# Mutating a nanobody against an ArsR-type helix-turn-helix protein

The starting design is a 122-residue nanobody that sits against the strands and neighboring loops of an HTH arsR-type domain-containing protein from Gammaproteobacteria. Structures and binding outcomes here are all predictions from modeled interfaces, not measurements.

Target sequence: MDSIESAKVLKELGHPERLRVFQELSDVGLEGITVGELRDRLKLNGSTLSNYLSNLVAVNLVVQVREGKSIRCTANYDTFDAAFDYIRRNCGKCPATY

Starting nanobody: QVQLVESGGGLVQPGGSLRLSCAASGFFIKDYLVGWYRQAPGKQRELVARFFESSGGNYADSVKGRFTISGDNAKNTVYLQMNSLKPEDTAVYYCNAEEVITGDDPGGDDYWGQGTQVTVSS

Backbone model:
Amino acid sequence: MDSIESAKVLKELGHPERLRVFQELSDVGLEGITVGELRDRLKLNGSTLSNYLSNLVAVNLVVQVREGKSIRCTANYDTFDAAFDYIRRNCGKCPATY
Amino acid sequence: QVQLVESGGGLVQPGGSLRLSCAASGFFIKDYLVGWYRQAPGKQRELVARFFESSGGNYADSVKGRFTISGDNAKNTVYLQMNSLKPEDTAVYYCNAEEVITGDDPGGDDYWGQGTQVTVSS
């Protein structure tokens, strides 16, 4: 992952509600969760959640598959880890208690 | 013809290693969310690793640090490297591919392989 790709990932996670969406998907884990269930858990309206998911999908933080009439979402931890590792390499001199 | 073919299973001693392959025909595996599942006798099928477009992947707690999923788009194949194998890893391993939804592709395809036996026994 290069610096341009990492910056795009970090930009999308830099929004509080999109961060909430990604964190919920991460907490659900390997199985993933449907858009409908995710909406209910986060208490978001459908269009708002759809916009947030579209942004996260565009940077490959979320992967979506069709499951009957539903769409199942999973977090892409590899994308997250790669962007986090980019920050860590550039913050090797940051104070541990920052 | 559209298919997934698993290979690389076999009998191995505890602590040993195996590498499973999931080769796709009739579609491009890169457009799919790939899952490795396993089913031991008398148990439900369980997801152990999931992979999309990267070498990283997501893993069940029971296999973290021991199993690694990776892909080779040129060979249209996804691999599961299994290290430090334990008797409880004994199962039939299945590869699954679910088509990813993109802007122009509505998804919906879901393919399974026939399975490959992994047996960990002394």

Numbering is sequential along each chain, with no antibody scheme applied. The nanobody's Leu33 in CDR1 rests on the target's strand residues Val63 and Val65, while framework Leu47 and CDR2's Arg50 meet the target loop at Leu30 and Glu31. The rest of CDR2 reaches the target's Asn60, Val63, Tyr77 and Asp78. CDR3 runs along the target strand from Val63 to Arg66, and its Glu98 forms a salt bridge with the target's Arg72.

Each step mutates the incumbent, meaning the best design so far, and is compared with it.

## Step 1: Tyr59 to Phe

The nanobody's Tyr59, in CDR2, only grazes the target's Leu30. So here's the deal with the Phe59 variant: it is predicted to bind the target better, and it becomes the incumbent. Phe makes the same glancing contact, so the contacts don't explain why removing the hydroxyl helps.

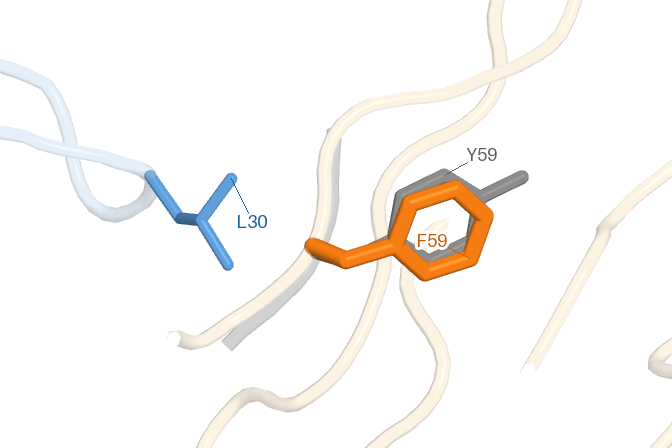
Tyr59 to Phe beside the target's Leu30, with the old side chain gray, the new one orange and target residues blue. The close-ups each come from a single predicted structure, whose polar contacts are dashed; the text counts only contacts that most of the models share.

## Step 2: Gly57 to Tyr

In the incumbent, Gly57 of CDR2 hydrogen-bonds through its backbone to the target's Asp78. Introducing Tyr here sharply lowers the predicted affinity, and Gly stays. The variant cannot be placed on the target with confidence. Glycine allows close approaches and unusual backbone angles, and a bulky ring may prevent either.

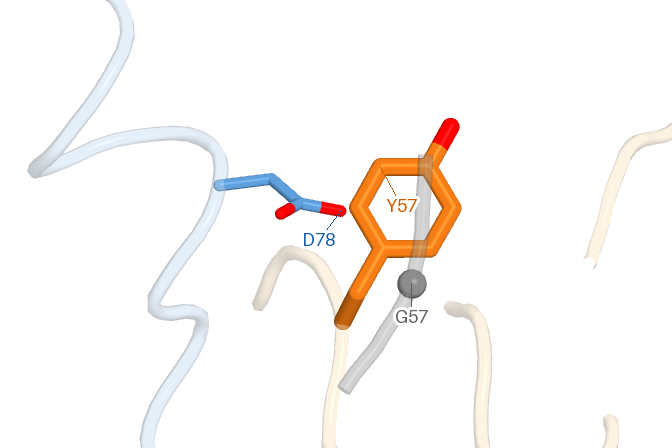
Gly57 to Tyr, overlaid on the incumbent's pose near the target's Asp78.

## Step 3: Leu33 to Asn, Arg50 to Asp and Asn58 to Tyr

Leu33 covers the target's Val63 and Val65, and Asn58 leans on its Tyr77. Arg50 lies against the target's Leu30 and hydrogen-bonds to that residue's backbone.

The modeled grip of this variant loosens greatly, and it is dropped. No reliable pose emerges. Asn is a polar partner for two valines, and Asp lacks arginine's reach and hydrogen-bond donors, but the blame can't be divided among the three mutations.

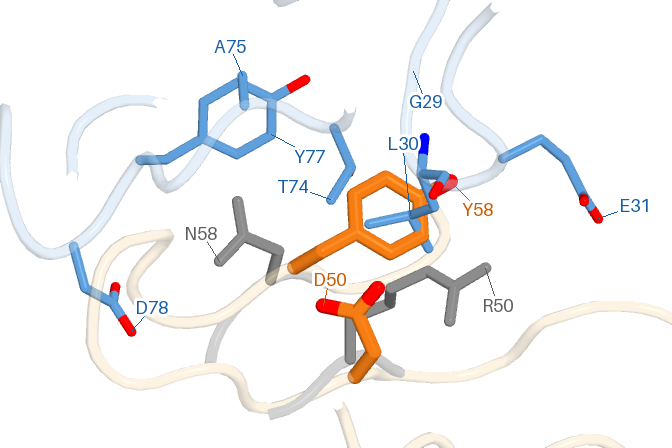
Arg50 to Asp and Asn58 to Tyr, overlaid on the incumbent's pose near the target's Leu30, Glu31 and Tyr77.

## Step 4: Glu53 to Gly

Glu53 in CDR2 hydrogen-bonds to the target's Asn60 in the starting model, but has no stable contact in the incumbent. For the Gly53 variant, the predicted affinity improves, making it the new incumbent. Gly makes no lasting contact either, so any explanation is indirect. Perhaps the loop settles more easily, or benefits from shedding a negative charge.

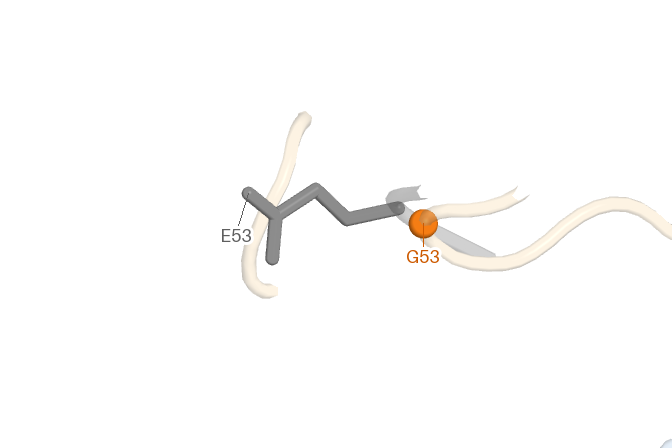
Glu53 to Gly, with no target residue near enough to draw.

## Step 5: Leu33 to Ile, Glu98 to Phe and Glu99 to Ser

Leu33 sits on the target's Val63 and Val65. In CDR3, Glu98 touches the target's Val65 and pairs with its Arg72, while Glu99 only brushes its Gln64 and Val65.

This variant is predicted to bind far worse, so the incumbent stands. Its position on the target is uncertain. Phe cannot form the salt bridge, and Ile branches closer to the backbone than Leu, though neither effect is tested alone.

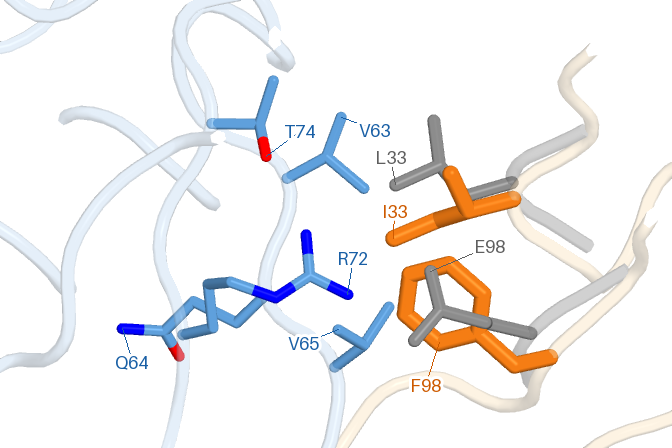
Glu98 to Phe and Leu33 to Ile, overlaid on the incumbent's pose near the target's Val63, Val65 and Arg72.

## Step 6: Asn58 to Arg

Asn58 in CDR2 rests against the target's Tyr77. Introducing Arg keeps the predicted affinity about where it is, and the mutation isn't adopted. Arg also lies against that tyrosine, while the nanobody's Leu33 loses touch with the target's Val63. Position 58 seems to have room for a longer side chain, without a net reward here.

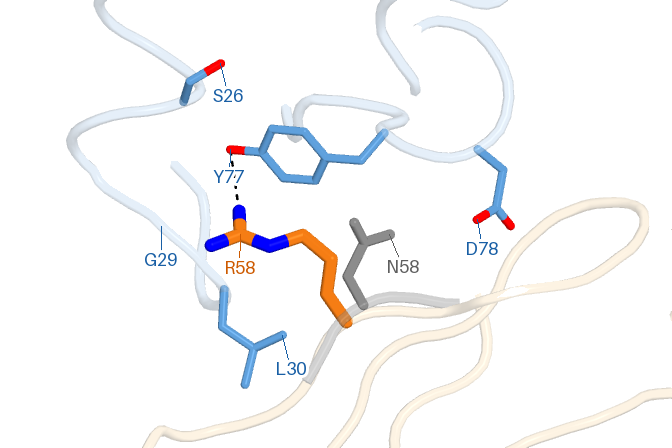
Asn58 to Arg near the target's Gly29, Leu30, Tyr77 and Asp78.

## Step 7: Asn58 to Arg, Phe59 to Tyr and Glu98 to Arg

Asn58 touches the target's Tyr77, and Phe59 skims its Leu30. Glu98 pairs with the target's Arg72 but also lies near its negatively charged Glu67.

The computed grip loosens, and the incumbent is retained. Arg58 adds a hydrogen bond to the target's Tyr77, Tyr59 still skims Leu30, and Leu33 again loses the target's Val63. Arg98 swaps partners, pairing with Glu67 while facing the like charge of Arg72. Since Arg58 alone is roughly neutral, the likelier causes are this charge reversal, the undoing of step 1, or both.

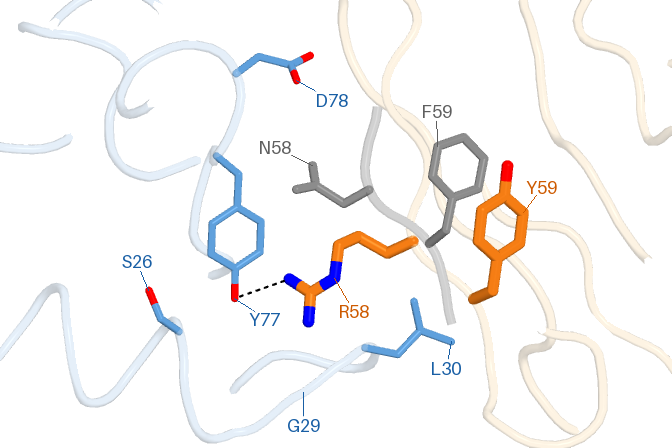
Asn58 to Arg and Phe59 to Tyr near the target's Leu30 and Tyr77.

## Step 8: Arg50 to Tyr, Ser54 to His and Ile101 to Val

Arg50 hydrogen-bonds to the backbone of the target's Leu30, and Ser54 in CDR2 to its Asp78. Ile101 in CDR3 shares a backbone hydrogen bond with the target's Gln64 and nestles against Gln64, Val65, Arg66 and Ile71.

For this variant, the predicted affinity declines steeply, and it is discarded. The model finds no convincing arrangement. Two hydrogen-bonding side chains change shape while a well-packed one shrinks, and any of these could be responsible.

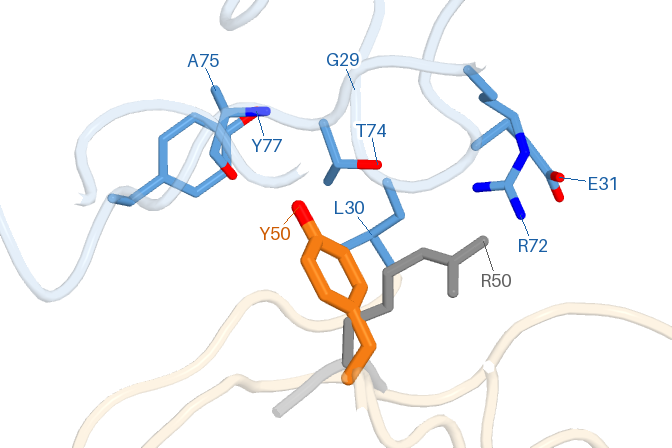
Arg50 to Tyr, overlaid on the incumbent's pose near the target's Leu30, Glu31 and Arg72.

## Step 9: Leu33 to Tyr

Leu33 provides a compact hydrophobic contact with the target's Val63 and Val65. Here's the deal with the Tyr33 variant: it is predicted to bind much worse, so Leu stays. Tyr keeps both valine contacts and even reaches the target's Thr74. Touching more residues need not mean fitting better, and the rigid ring may crowd this spot.

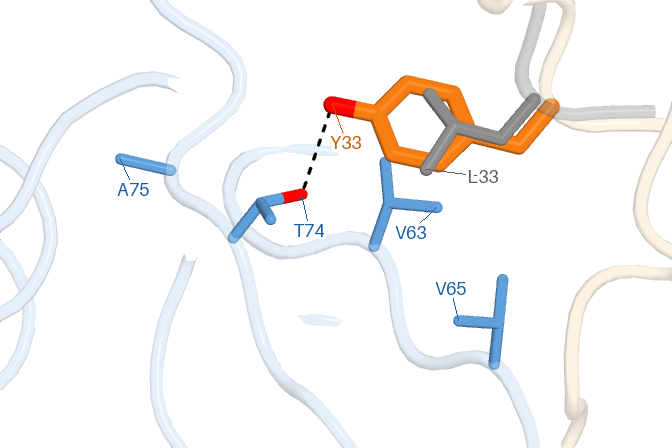
Leu33 to Tyr near the target's Val63, Val65 and Thr74.

## Step 10: Asn58 to Leu, Val100 to Leu and Asp105 to His

Asn58 leans on the target's Tyr77. In CDR3, Val100 touches the target's Val63, and Asp105 has no consistent partner.

Introducing these three raises the predicted affinity, and all pass into the new incumbent. Leu58 spans the target's Gly29, Leu30 and Tyr77, Leu100 stays on Val63, and His105 remains unengaged. The nanobody's Phe52 also picks up the target's Thr74 and Asn76. Broader packing plausibly helps, but no single mutation can take the credit.

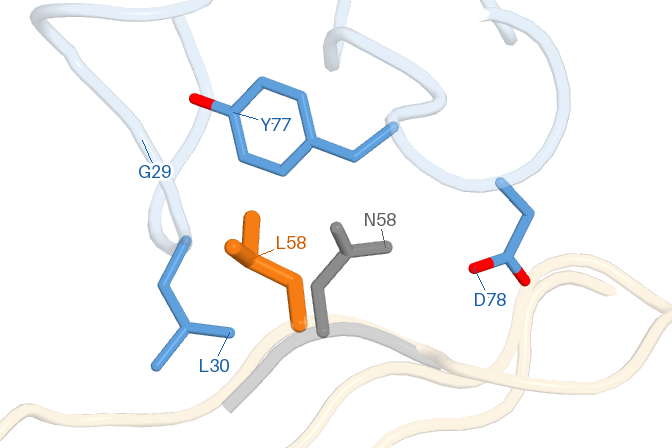
Asn58 to Leu near the target's Gly29, Leu30 and Tyr77.

## Step 11: Phe52 to Tyr

Phe52 in CDR2 now sits against the target's Val63, Thr74 and Asn76. The predicted grip of the Tyr52 variant loosens dramatically, and Phe is kept. No dependable pose is found. The only addition is a hydroxyl, which suggests that the ring's tip has no spare room or no suitable hydrogen-bond partner.

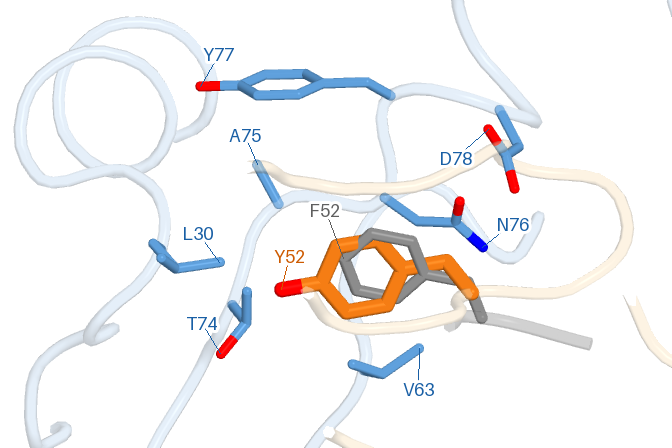
Phe52 to Tyr, overlaid on the incumbent's pose near the target's Val63, Thr74 and Asn76.

## Step 12: Asp110 to Ser

Asp110, late in CDR3, makes no persistent contact with the target. For the Ser110 variant, the computed affinity holds steady, and the incumbent is unchanged. Ser is equally uninvolved, so this charge appears to matter little to the interface.

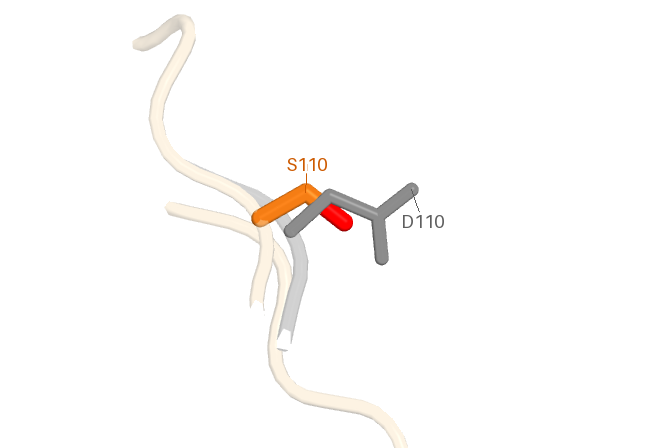
Asp110 to Ser, with no target residue within drawing range.

## Step 13: Leu58 to Gly

Leu58 lies across the target's Gly29, Leu30 and Tyr77. The Gly58 variant is predicted to bind about the same, and Leu remains in place. Gly keeps only a faint touch on the target's Leu30. That makes the leucine's packing look dispensable, and cautions against crediting it for the gain in step 10.

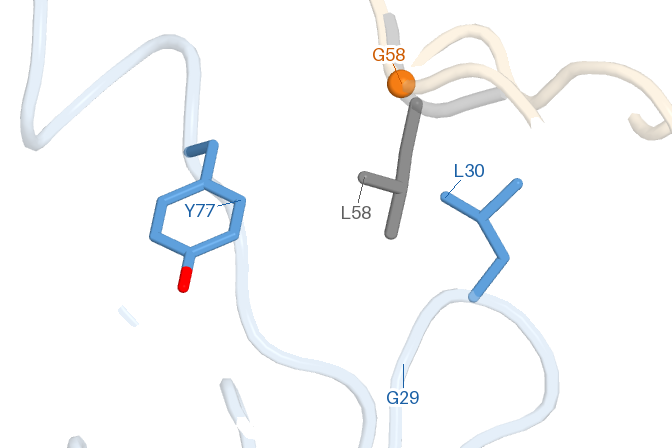
Leu58 to Gly near the target's Gly29, Leu30 and Tyr77.

## Step 14: Gly103 to Ala

Gly103 in CDR3 has no regular target partner. Introducing Ala leaves the expected affinity essentially unchanged, and it isn't carried forward. Ala gains no contact, and the loop apparently has room for the methyl group.

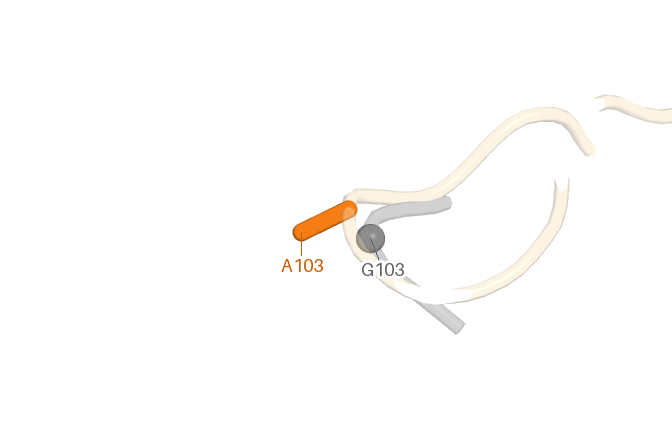
Gly103 to Ala, with no target residue close enough to show.

## Step 15: Phe52 to Gln

Phe52 sets its ring against the target's Val63, Thr74 and Asn76. The modeled grip of the Gln52 variant loosens severely, so Phe stays. The variant has no trustworthy placement. Together with the Tyr result, this suggests that the site prefers a fully nonpolar side chain of about phenylalanine's size.

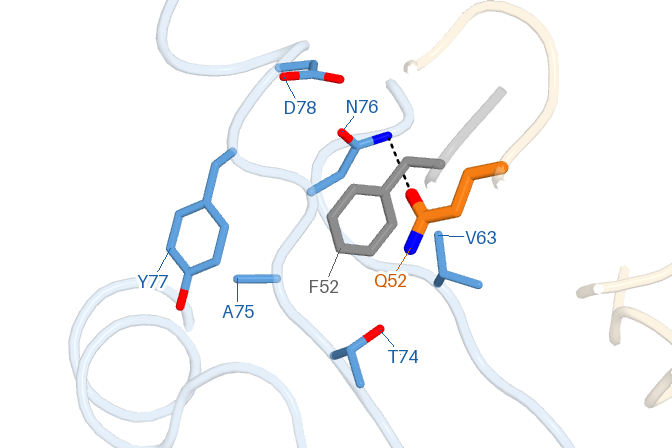
Phe52 to Gln near the target's Val63, Thr74 and Asn76.

## Step 16: Glu98 to Gln, Gly103 to Ala and Pro106 to Asp

Glu98 touches the target's Val65 and pairs with its Arg72, and Gly103 has no stable partner. Pro106 in CDR3 hydrogen-bonds through its backbone to the target's Arg66.

For this variant, the predicted affinity falls a long way, and the incumbent stands. The complex can't be modeled confidently. Ala103 is tolerated alone, so suspicion falls on losing Glu98's charge, losing proline's restraint on the loop, or both.

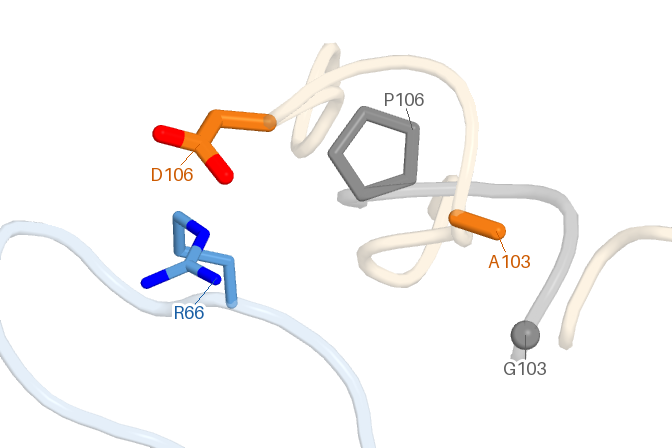
Pro106 to Asp and Gly103 to Ala, overlaid on the incumbent's pose near the target's Arg66.

## Step 17: Leu33 to Phe

Leu33 still rests on the target's Val63 and Val65. The Phe33 variant is predicted to bind far worse and is set aside, with no clear pose emerging. Since Phe and Tyr both fare badly, the trouble probably lies in the ring's bulk or shape more than in tyrosine's hydroxyl.

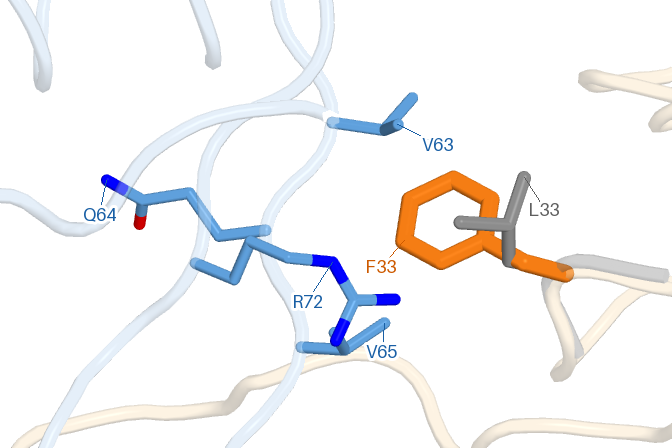
Leu33 to Phe, overlaid on the incumbent's pose near the target's Val63 and Val65.

## The resulting design

The best design overall comes from step 10. It carries Glu53 to Gly, Asn58 to Leu, Tyr59 to Phe, Val100 to Leu and Asp105 to His. Its interface is modeled with confidence, and it is predicted to bind far better than the starting nanobody.

Final nanobody: QVQLVESGGGLVQPGGSLRLSCAASGFFIKDYLVGWYRQAPGKQRELVARFFGSSGGLFADSVKGRFTISGDNAKNTVYLQMNSLKPEDTAVYYCNAEELITGDHPGGDDYWGQGTQVTVSS

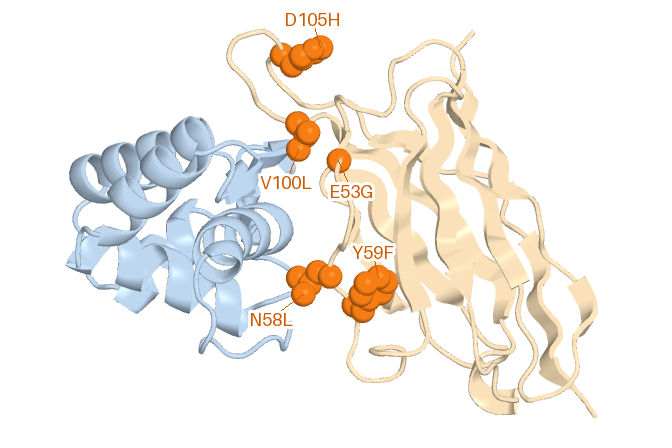
The whole final complex, with the target pale blue, the nanobody pale orange and side chains that differ from the start as orange spheres.

## What this target wants from a binder

The predictions favor closely fitted nonpolar side chains over the target's strands: Leu33 on Val63 and Val65, and Phe52 against Val63, Thr74 and Asn76. At the target's Asp78, they favor keeping Gly57 and its backbone hydrogen bond. Single mutations support all three choices, and argue against aromatic rings at 33, Tyr or Gln at 52, and bulk at 57.

The models also favor keeping Glu98's negative charge opposite the target's Arg72, and the hydrogen bonds from Arg50 to its Leu30 backbone and from Ser54 to its Asp78. The same goes for Ile101 and Pro106 along the target's Gln64 to Arg66. These positions change only in combinations, so their individual importance is less certain. Leu47 and Leu100 add nonpolar contacts, also not tested alone.

Gly53 and Phe59 are each favored despite little or no direct contact, while positions 58, 103 and 110 tolerate the single mutations tried. Overall, the predictions favor preserving the snug hydrophobic center and its polar surroundings, and making further changes around the edges.